User: Which surface of this gammaproteobacterial type III secretion system chaperone does the antibody Fv cover?

Target: MLNIIYRLYDALGLEIDGDEPALVIDNELTVYFKESDDCLEMCCPVGPLPTDVSRLYKALQLNYCGPVVLATDAENTVLLALLRFADSCLASELESGLQQLIATTRHLRKTIIES

Starting Fv: VH: EVQLVESGGGLVQPGGSLRLSCAASGFNLKYNTINWVRQAPGKGLEWVGEILREGRGFTTHYAESVKGRFTISRDDSKNSLYLQMNSLKTEDTAVYYCARLRRQLKDIGQHYDYFDPWGQGTTVTVSS VL: DIVMTQTPLSLSVTPGQPASISCKSSQSLVDSNGSTYLNWVLQKPGQSPQRLIYEVSVLASGVPDRFSGSGSGTDFTLKISRVEAEDVGVYYCMQALGLITFGQGTKLEIK

Predicted starting complex, target first:
């Protein structure tokens, strides 16, 4: 388990259940964590990738305005919301980023996925 | 699978001592808050005490009815907790459960708290 | 300590009929962030307790949707829309805002 992820869990007041690379929010959303040599990535699946061009353009436009990145999986089946952090980031920065990721994902689920 | 298993219950005379064990599997006790809860025959559930997770300094708290007589300790190498019960009284007769207090994130700054899992219980009888 | 008071303490219900259990706390169970630390725990005959409902109204995994929880502040209710034989047992409300305390329990039996 990554030291920075443990610091995030502690800042959130959560118990750590061994090597759990994912965080469940409100029994609704799952945030996955991936670490590379120089960054930590938070990834939240939003829902099935929309097939109409207007929703895809809306997702691309959101990439322009905020820190949360919208992407798709390799097979173009799932809309993903992503944030990346330097490996030196503070737990408070991770907590703030997680808050933004959750809010963005909930907004997209209501506005792009569900209707 | 996530489990807690209590052991060490038995018959003891008033004034005696007994040590209960709570063994965890499928998760690490070090990172989890564990509680002892007891149930006297034909009665309801009564909280006995807690030991907080490592991030909370392994702090312990006890119900007033057992404070000074009961002590919770831990052995990380065995992934186990112990309830040392001294100066036992007849009113300590009960089934003793250990239970993990889970905290899940509802939203930033908001949590769900609940017990999962509960152990199967071990019976302590204090009788002359 | 926060006192939890359940009513009734015993309930006998004809199968298929509804059941309702009340729980009152001596103080609000809502923290400064708006979370409410009220749980319902079920103990079936001969078994250890098991979680049933948390955060007033959220069903634990595997709990049938005929169970529901409601309430706010200090007053809470557990309802079973249609009681089945498997629902027999003792139902406890429990608070986790402070040091854990339980209600007295409500024994549910089939008439």
């Amino acid at each position: 388990m990554l030291n920075i992820i443990y610091r995030l869990y502690d800042a959130l007041g959560l118990e750590i259940d061994g090597d759990e690379p994912a965080l469940v929010i409100d029994n609704e959303l799952t945030v996955y964590f991936k670490e590379s040599d120089d960054c930590l990535e938070m990834c939240c699946p939003v829902g099935p990738l929309p097939t109409d061009v207007s929703r895809l353009y809306k997702a691309l436009q959101l990439n322009y305005c905020g820190p949360v990145v919208l992407a798709t999986d390799a097979e173009n089946t799932v809309l993903l919301a992503l944030l990346r952090f330097a490996d030196s980031c503070l737990a408070s920065e991770l907590e703030s980023g997680l808050q933004q990721l959750i809010a963005t994902t909930r907004h997209l689920r209501k506005t792009i996925i569900e209707s | 699978e996530v489990q807690l298993v209590e052991s060490g219950g038995g018959l003891v005379q008033p004034g005696g001592s007994l040590r209960l064990s709570c063994a965890a599997s499928g998760f690490n006790l070090k990172y989890n808050t564990i509680n002892w809860v007891r149930q006297a025959p034909g009665k309801g559930l009564e909280w006995v005490g807690e030991i907080l997770r490592e991030g909370r300094g392994f702090t312990t708290h006890y119900a007033e009815s057992v404070k000074g007589r009961f002590t919770i300790s831990r052995d990380d190498s065995k992934n186990s907790l112990y309830l040392q019960m001294n100066s036992l009284k007849t009113e300590d007769t009960a089934v003793y459960y250990c239970a993990r207090l889970r905290r899940q994130l509802k939203d930033i700054g908001q949590h769900y708290d609940y017990f999962d899992p509960w152990g199967q219980g071990t019976t302590v009888t204090v009788s002359s | 300590d926060i006192v939890m008071t359940q009513t009734p303490l015993s309930l006998s219900v004809t199968p298929g009929q509804p059941a309702s259990i009340s729980c009152k706390s001596s103080q609000s169970l809502v923290d400064s962030n708006g979370s409410t630390y009220l749980n319902w725990v079920l103990q079936k005959p001969g078994q250890s307790p098991q979680r049933l409902i948390y955060e007033v109204s959220v069903l634990a995994s595997g709990v049938p949707d005929r169970f529901s929880g409601s309430g706010s502040g200090t007053d809470f209710t557990l309802k079973i829309s249609r009681v089945e034989a498997e629902d027999v047992g003792v139902y406890y409300c429990m608070q986790a805002l402070g040091l854990i305390t339980f209600g007295q329990g409500t024994k549910l039996e089939i008439k």

Model: It covers an acidic and hydrophobic patch between target Asp10 and Asn27, plus helical residues from Glu95 to Arg106. Every structure and outcome here is predicted, and none is measured. HC and LC mark the antibody's heavy and light chains, each numbered sequentially. Each step is compared with the template, the best design so far.

User: HC Glu54 has no steady contact, and HC Gly55 grazes target Asp10. Which way does affinity move with HC Glu54→Pro/Gly55→Ser?

Model: Nowhere much, by prediction, so the template stays. HC Ser55 hydrogen-bonds to target Asp10, and HC Arg56 to its backbone, apparently without net benefit.

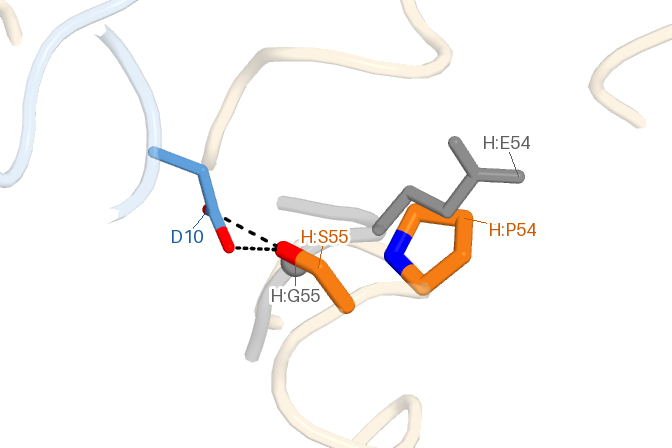
HC Glu54→Pro/Gly55→Ser near target Asp10, with old side chains gray, new ones orange and target residues blue. Dashes in these pictures mark polar contacts in a single prediction; some don't hold up in repeat predictions, and the text doesn't count them.

User: HC Arg103 rests on target Leu14 and makes a backbone hydrogen bond with Glu15; HC Ile108 lies against target Glu95, Leu98 and Gln99. Any binding penalty from HC Arg103→His/Ile108→Val?

Model: None; it's a predicted bonus, and this becomes the template. HC His103 adds packing and another hydrogen bond with target Glu15, while HC Val108 adds target Leu12. Either swap could be responsible.

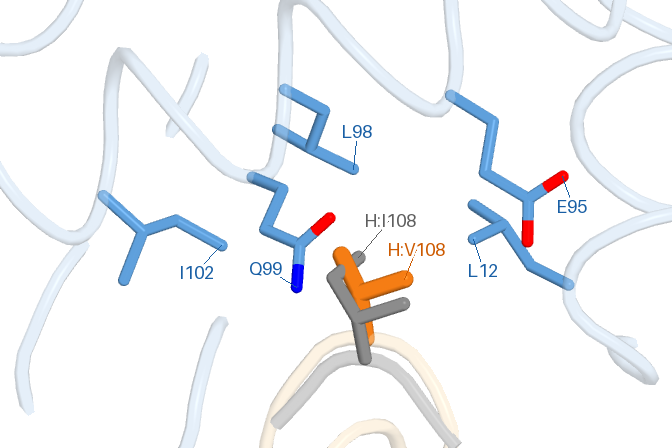
HC Ile108→Val among target Leu12, Glu95, Leu98 and Gln99.

User: HC Asp107 salt-bridges target Arg106, and HC Val108 meets target Leu12, Glu95, Leu98 and Gln99. Claim: HC Asp107→Glu/Val108→Ile binds about as well as the template. True or false?

Model: False; it is predicted to bind better, and both swaps carry forward. Those contacts persist, and HC Lys106 gains a backbone hydrogen bond with target Asp26. The longer side chains may fit better, although HC Glu107 approaches that same negatively charged aspartate.

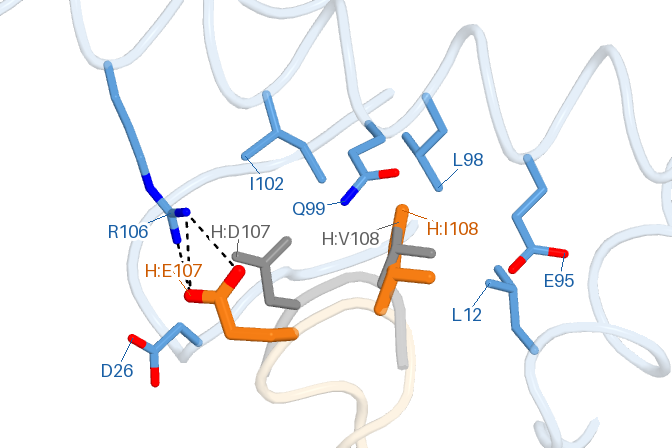
HC Asp107→Glu/Val108→Ile with target Leu12, Asp26, Leu98 and Arg106.

User: LC Ala96, in CDR-L3, has no steady target contact. Quick check on LC Ala96→Leu: gain, loss or wash?

Model: A predicted gain, making this the template. Leucine has no steady contact either, and the HC Lys106 backbone bond disappears, so the contacts don't explain it.

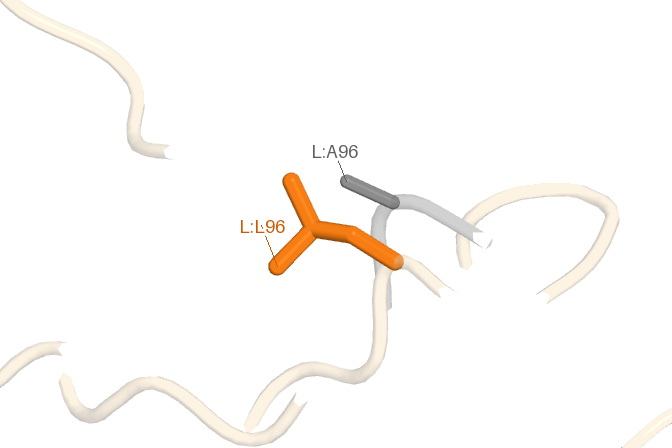
LC Ala96→Leu, with no target residue close enough to draw.

User: HC Asn32 leans on target Glu15 and hydrogen-bonds to Asp17. HC Asn32→Arg: good or bad idea for binding?

Model: Bad idea; predicted binding drops. Arginine salt-bridges target Asp17, but HC Arg100 loses its own bridge there, and HC His103 and Leu105 each lose a contact. Despite gains elsewhere, the bulkier residue may unsettle CDR-H3.

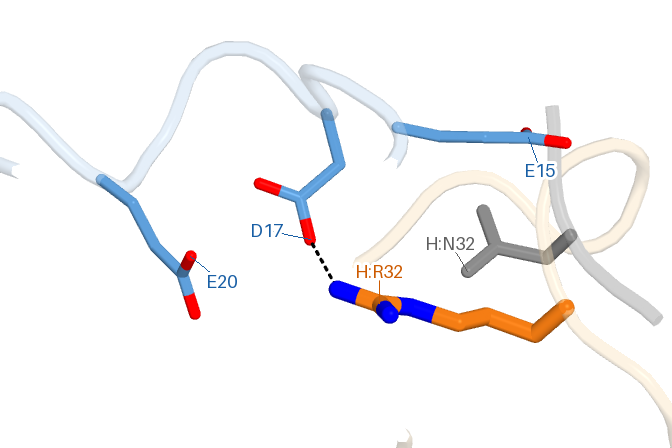
HC Asn32→Arg near target Glu15, Asp17 and Glu20.

User: HC Asn32 still meets target Glu15 and Asp17, and HC His111 hydrogen-bonds to target Leu12's backbone. Where does affinity go with HC Asn32→Lys/His111→Lys?

Model: Far downward, as computed. HC Lys32 bridges both acids, but HC Arg100 again loses its bridge, suggesting competition. HC Lys111 trades the hydrogen bond for packing against target Gly13 and Leu14, so either swap may hurt.

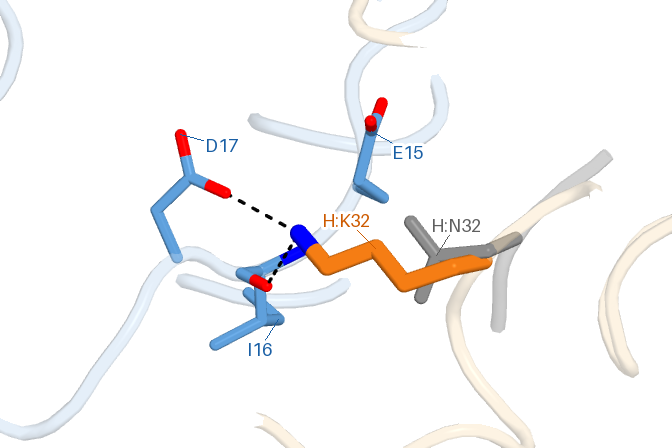
HC Asn32→Lys beside target Glu15, Ile16 and Asp17.

User: HC Lys106 skims target Ile25, Asp26 and Arg106; HC Tyr112 lies against target Asp26 and hydrogen-bonds to it. Any penalty from HC Lys106→Asp/Tyr112→Arg?

Model: Yes, a large predicted one, and the antibody can't be placed reliably. Losing the tyrosine or adding an acid near target Asp26 could be the cause.

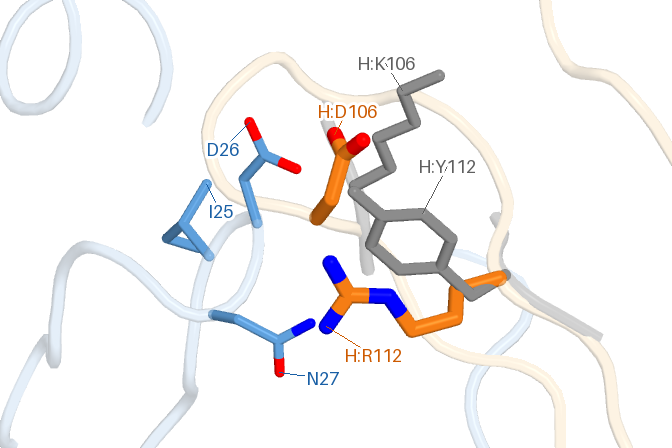
HC Lys106→Asp/Tyr112→Arg laid onto the template's pose, near target Ile25, Asp26 and Asn27.

User: HC Phe27 only brushes target Asp17. Claim: HC Phe27→Tyr and the template bind about equally. True or false?

Model: True, by prediction, so the template stands. Tyrosine just skirts target Ile16, Asp17 and Gly18, probably too peripheral for its hydroxyl to matter.

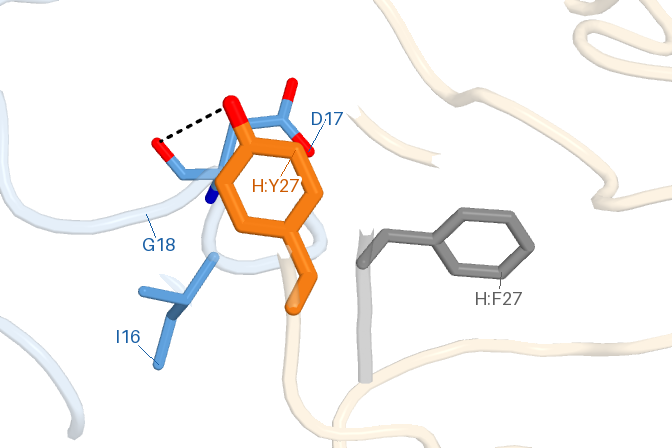
HC Phe27→Tyr near target Ile16, Asp17 and Gly18.

User: HC Leu105 nestles against target Leu14, Leu23 and Ile25 and pairs backbones with Asp26. HC Ile108 meets target Leu12, Glu95, Leu98 and Gln99. HC Leu105→Thr/Ile108→Thr: gain, loss or wash?

Model: A large predicted loss, with no dependable binding arrangement. Small, polar threonines probably cover this greasy surface poorly, though their separate effects are unknown.

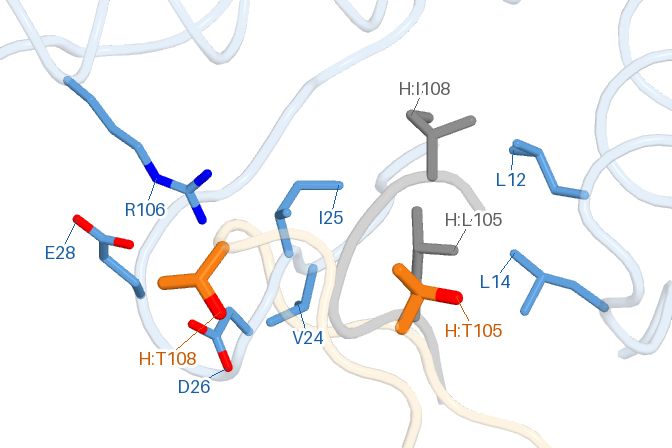
HC Leu105→Thr/Ile108→Thr laid onto the template's pose, near target Leu12, Leu14, Ile25 and Asp26.

User: HC Tyr31, in CDR-H1, rests on target Ile16. HC Tyr31→Val: good or bad idea?

Model: Bad idea; modelled binding falls sharply. Valine hardly reaches target Glu15 and Ile16, and HC Asn32 stops packing against target Glu15. The ring's broad surface seems important.

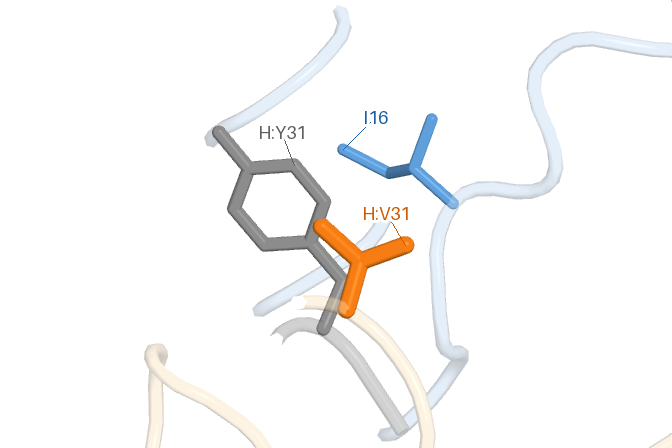
HC Tyr31→Val beside target Ile16.

User: HC Leu105 covers target Leu14, Leu23 and Ile25, while HC Tyr112 holds target Asp26. Which way does affinity move with HC Leu105→Phe/Tyr112→Val?

Model: Steeply downward in the prediction, which yields no trustworthy placement. Phenylalanine may be too bulky, and valine lacks tyrosine's hydrogen-bonding hydroxyl; either could matter.

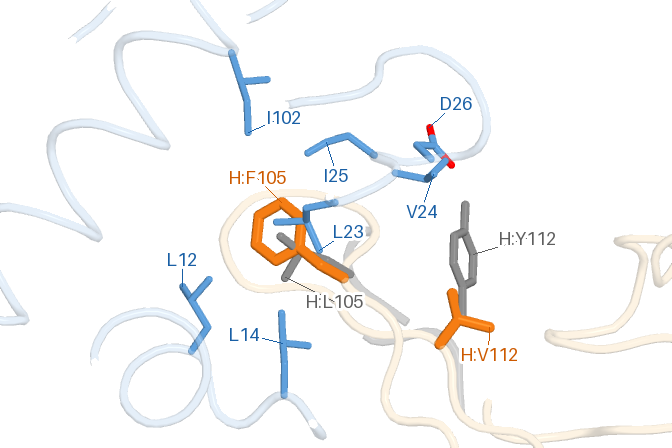
HC Leu105→Phe/Tyr112→Val with target Leu14, Leu23, Ile25 and Asp26.

User: HC Ile108 contacts target Leu12, Glu95, Leu98 and Gln99; LC Val58 grazes target Asn27. Any penalty from HC Ile108→Phe/LC Val58→His?

Model: Yes, a heavy one is predicted. HC Phe108 keeps those partners except Glu95, and LC His58 has no steady contact. The ring may sit awkwardly against the helix, but its effect isn't isolated.

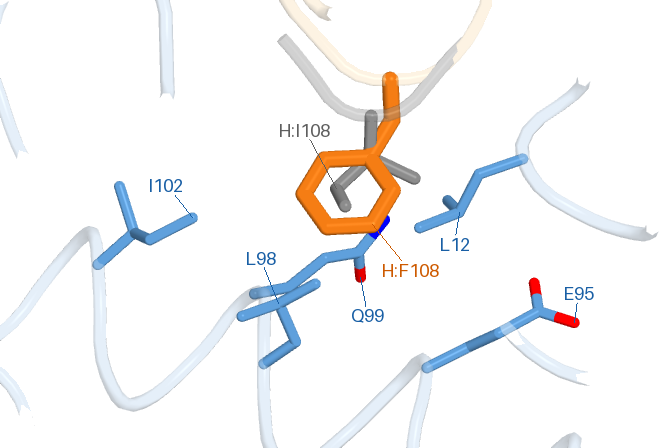
HC Ile108→Phe among target Leu12, Glu95, Leu98 and Gln99.

User: HC Tyr31 covers target Ile16, and framework LC Tyr54 hydrogen-bonds to target Asn27. Claim: HC Tyr31→Arg/LC Tyr54→His roughly matches the template. True or false?

Model: False; it is expected to bind worse. Both contacts fade to glancing ones, and HC Arg100 loses its bridge to target Asp17. Any of these could contribute.

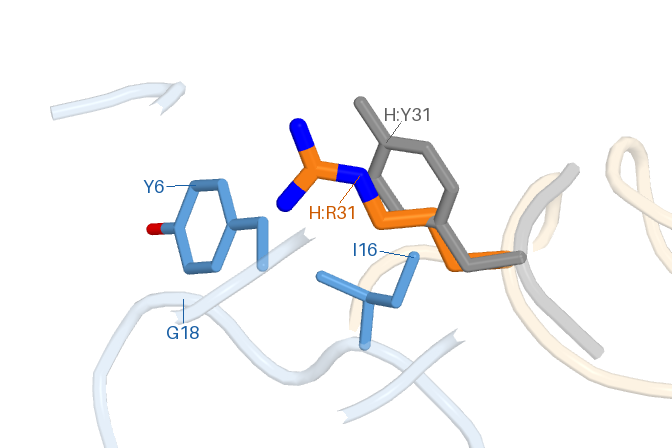
HC Tyr31→Arg near target Tyr6, Ile16 and Gly18.

User: HC Arg102 salt-bridges target Asp17. Quick check on HC Arg102→Asn: gain, loss or wash?

Model: A large computed loss. Short, neutral asparagine merely brushes target Glu15, so the missing salt bridge is the likely reason.

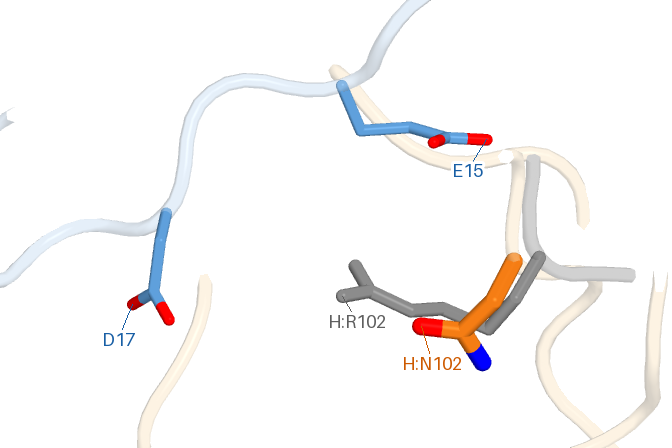
HC Arg102→Asn near target Glu15 and Asp17.

User: HC His103 and Tyr112 hydrogen-bond to target Glu15 and Asp26, respectively. HC His103→Lys/Tyr112→Lys: good or bad idea?

Model: Bad idea; predicted binding plunges. HC Lys103 lies against target Leu14 and Glu15 without hydrogen bonds. HC Lys112 bridges target Asp26, but LC Tyr54 loses its bond to target Asn27. Opposite charge alone seems a poor substitute.

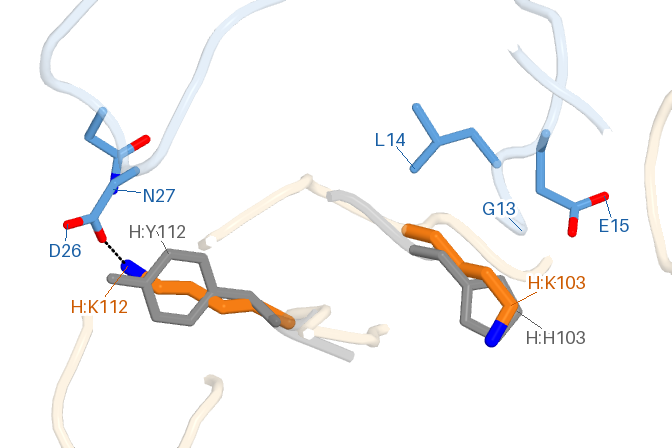
HC His103→Lys/Tyr112→Lys with target Leu14, Glu15, Asp26 and Asn27.

User: HC His103 holds target Glu15 through packing and hydrogen bonds. Where does affinity go with HC His103→Lys alone?

Model: Downward, by prediction. Lysine again packs without those bonds, and new ones from HC Tyr31, Asn32 and Thr33 apparently don't compensate. The drop is milder than the pair's, suggesting HC Tyr112→Lys adds its own cost.

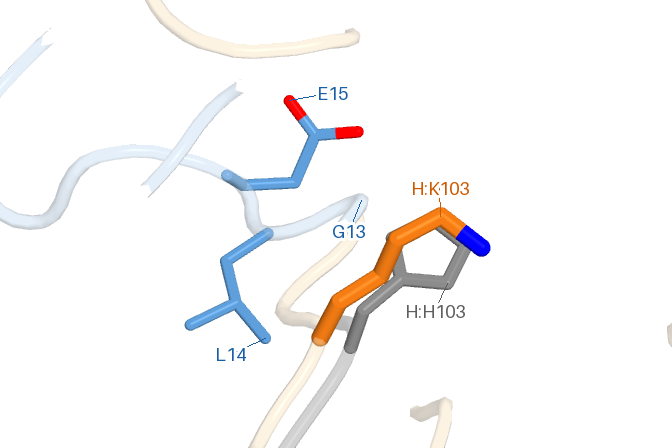
HC His103→Lys beside target Gly13, Leu14 and Glu15.

User: Which design comes out best?

Model: The template carrying HC Arg103→His/Asp107→Glu and LC Ala96→Leu, with HC position 108 back at isoleucine. It is predicted to bind far better than the start, with moderate confidence in its interface.

Final Fv: VH: EVQLVESGGGLVQPGGSLRLSCAASGFNLKYNTINWVRQAPGKGLEWVGEILREGRGFTTHYAESVKGRFTISRDDSKNSLYLQMNSLKTEDTAVYYCARLRHQLKEIGQHYDYFDPWGQGTTVTVSS VL: DIVMTQTPLSLSVTPGQPASISCKSSQSLVDSNGSTYLNWVLQKPGQSPQRLIYEVSVLASGVPDRFSGSGSGTDFTLKISRVEAEDVGVYYCMQLLGLITFGQGTKLEIK

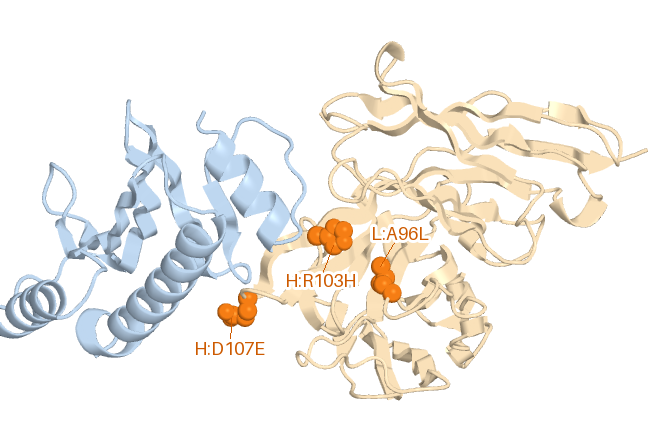
The final complex, with the target pale blue, the binder pale orange and side chains that differ from the start as orange spheres.

User: What does this target want from a binder?

Model: The predictions favor an aliphatic center in CDR-H3: HC Leu105 against target Leu14, Leu23 and Ile25, and HC Ile108, or perhaps valine, against target Leu12 and Leu98. That evidence comes from paired swaps.

Around it, they favor HC Arg100 and Arg102 at target Asp17, hydrogen-bonding HC His103 at target Glu15, and acidic HC Glu107 at target Arg106. Tyrosines suit HC 31, HC 112 and LC 54, facing target Ile16, Asp26 and Asn27, respectively. LC Leu96 helps without steady contact.

They disfavor shrinking HC Tyr31, neutralizing HC Arg102, and the variants with threonine or phenylalanine in the center. Acidic as the patch is, they also disfavor long positive side chains at HC 32 or 112 and lysine at HC 103, where added charge appears to cost existing contacts.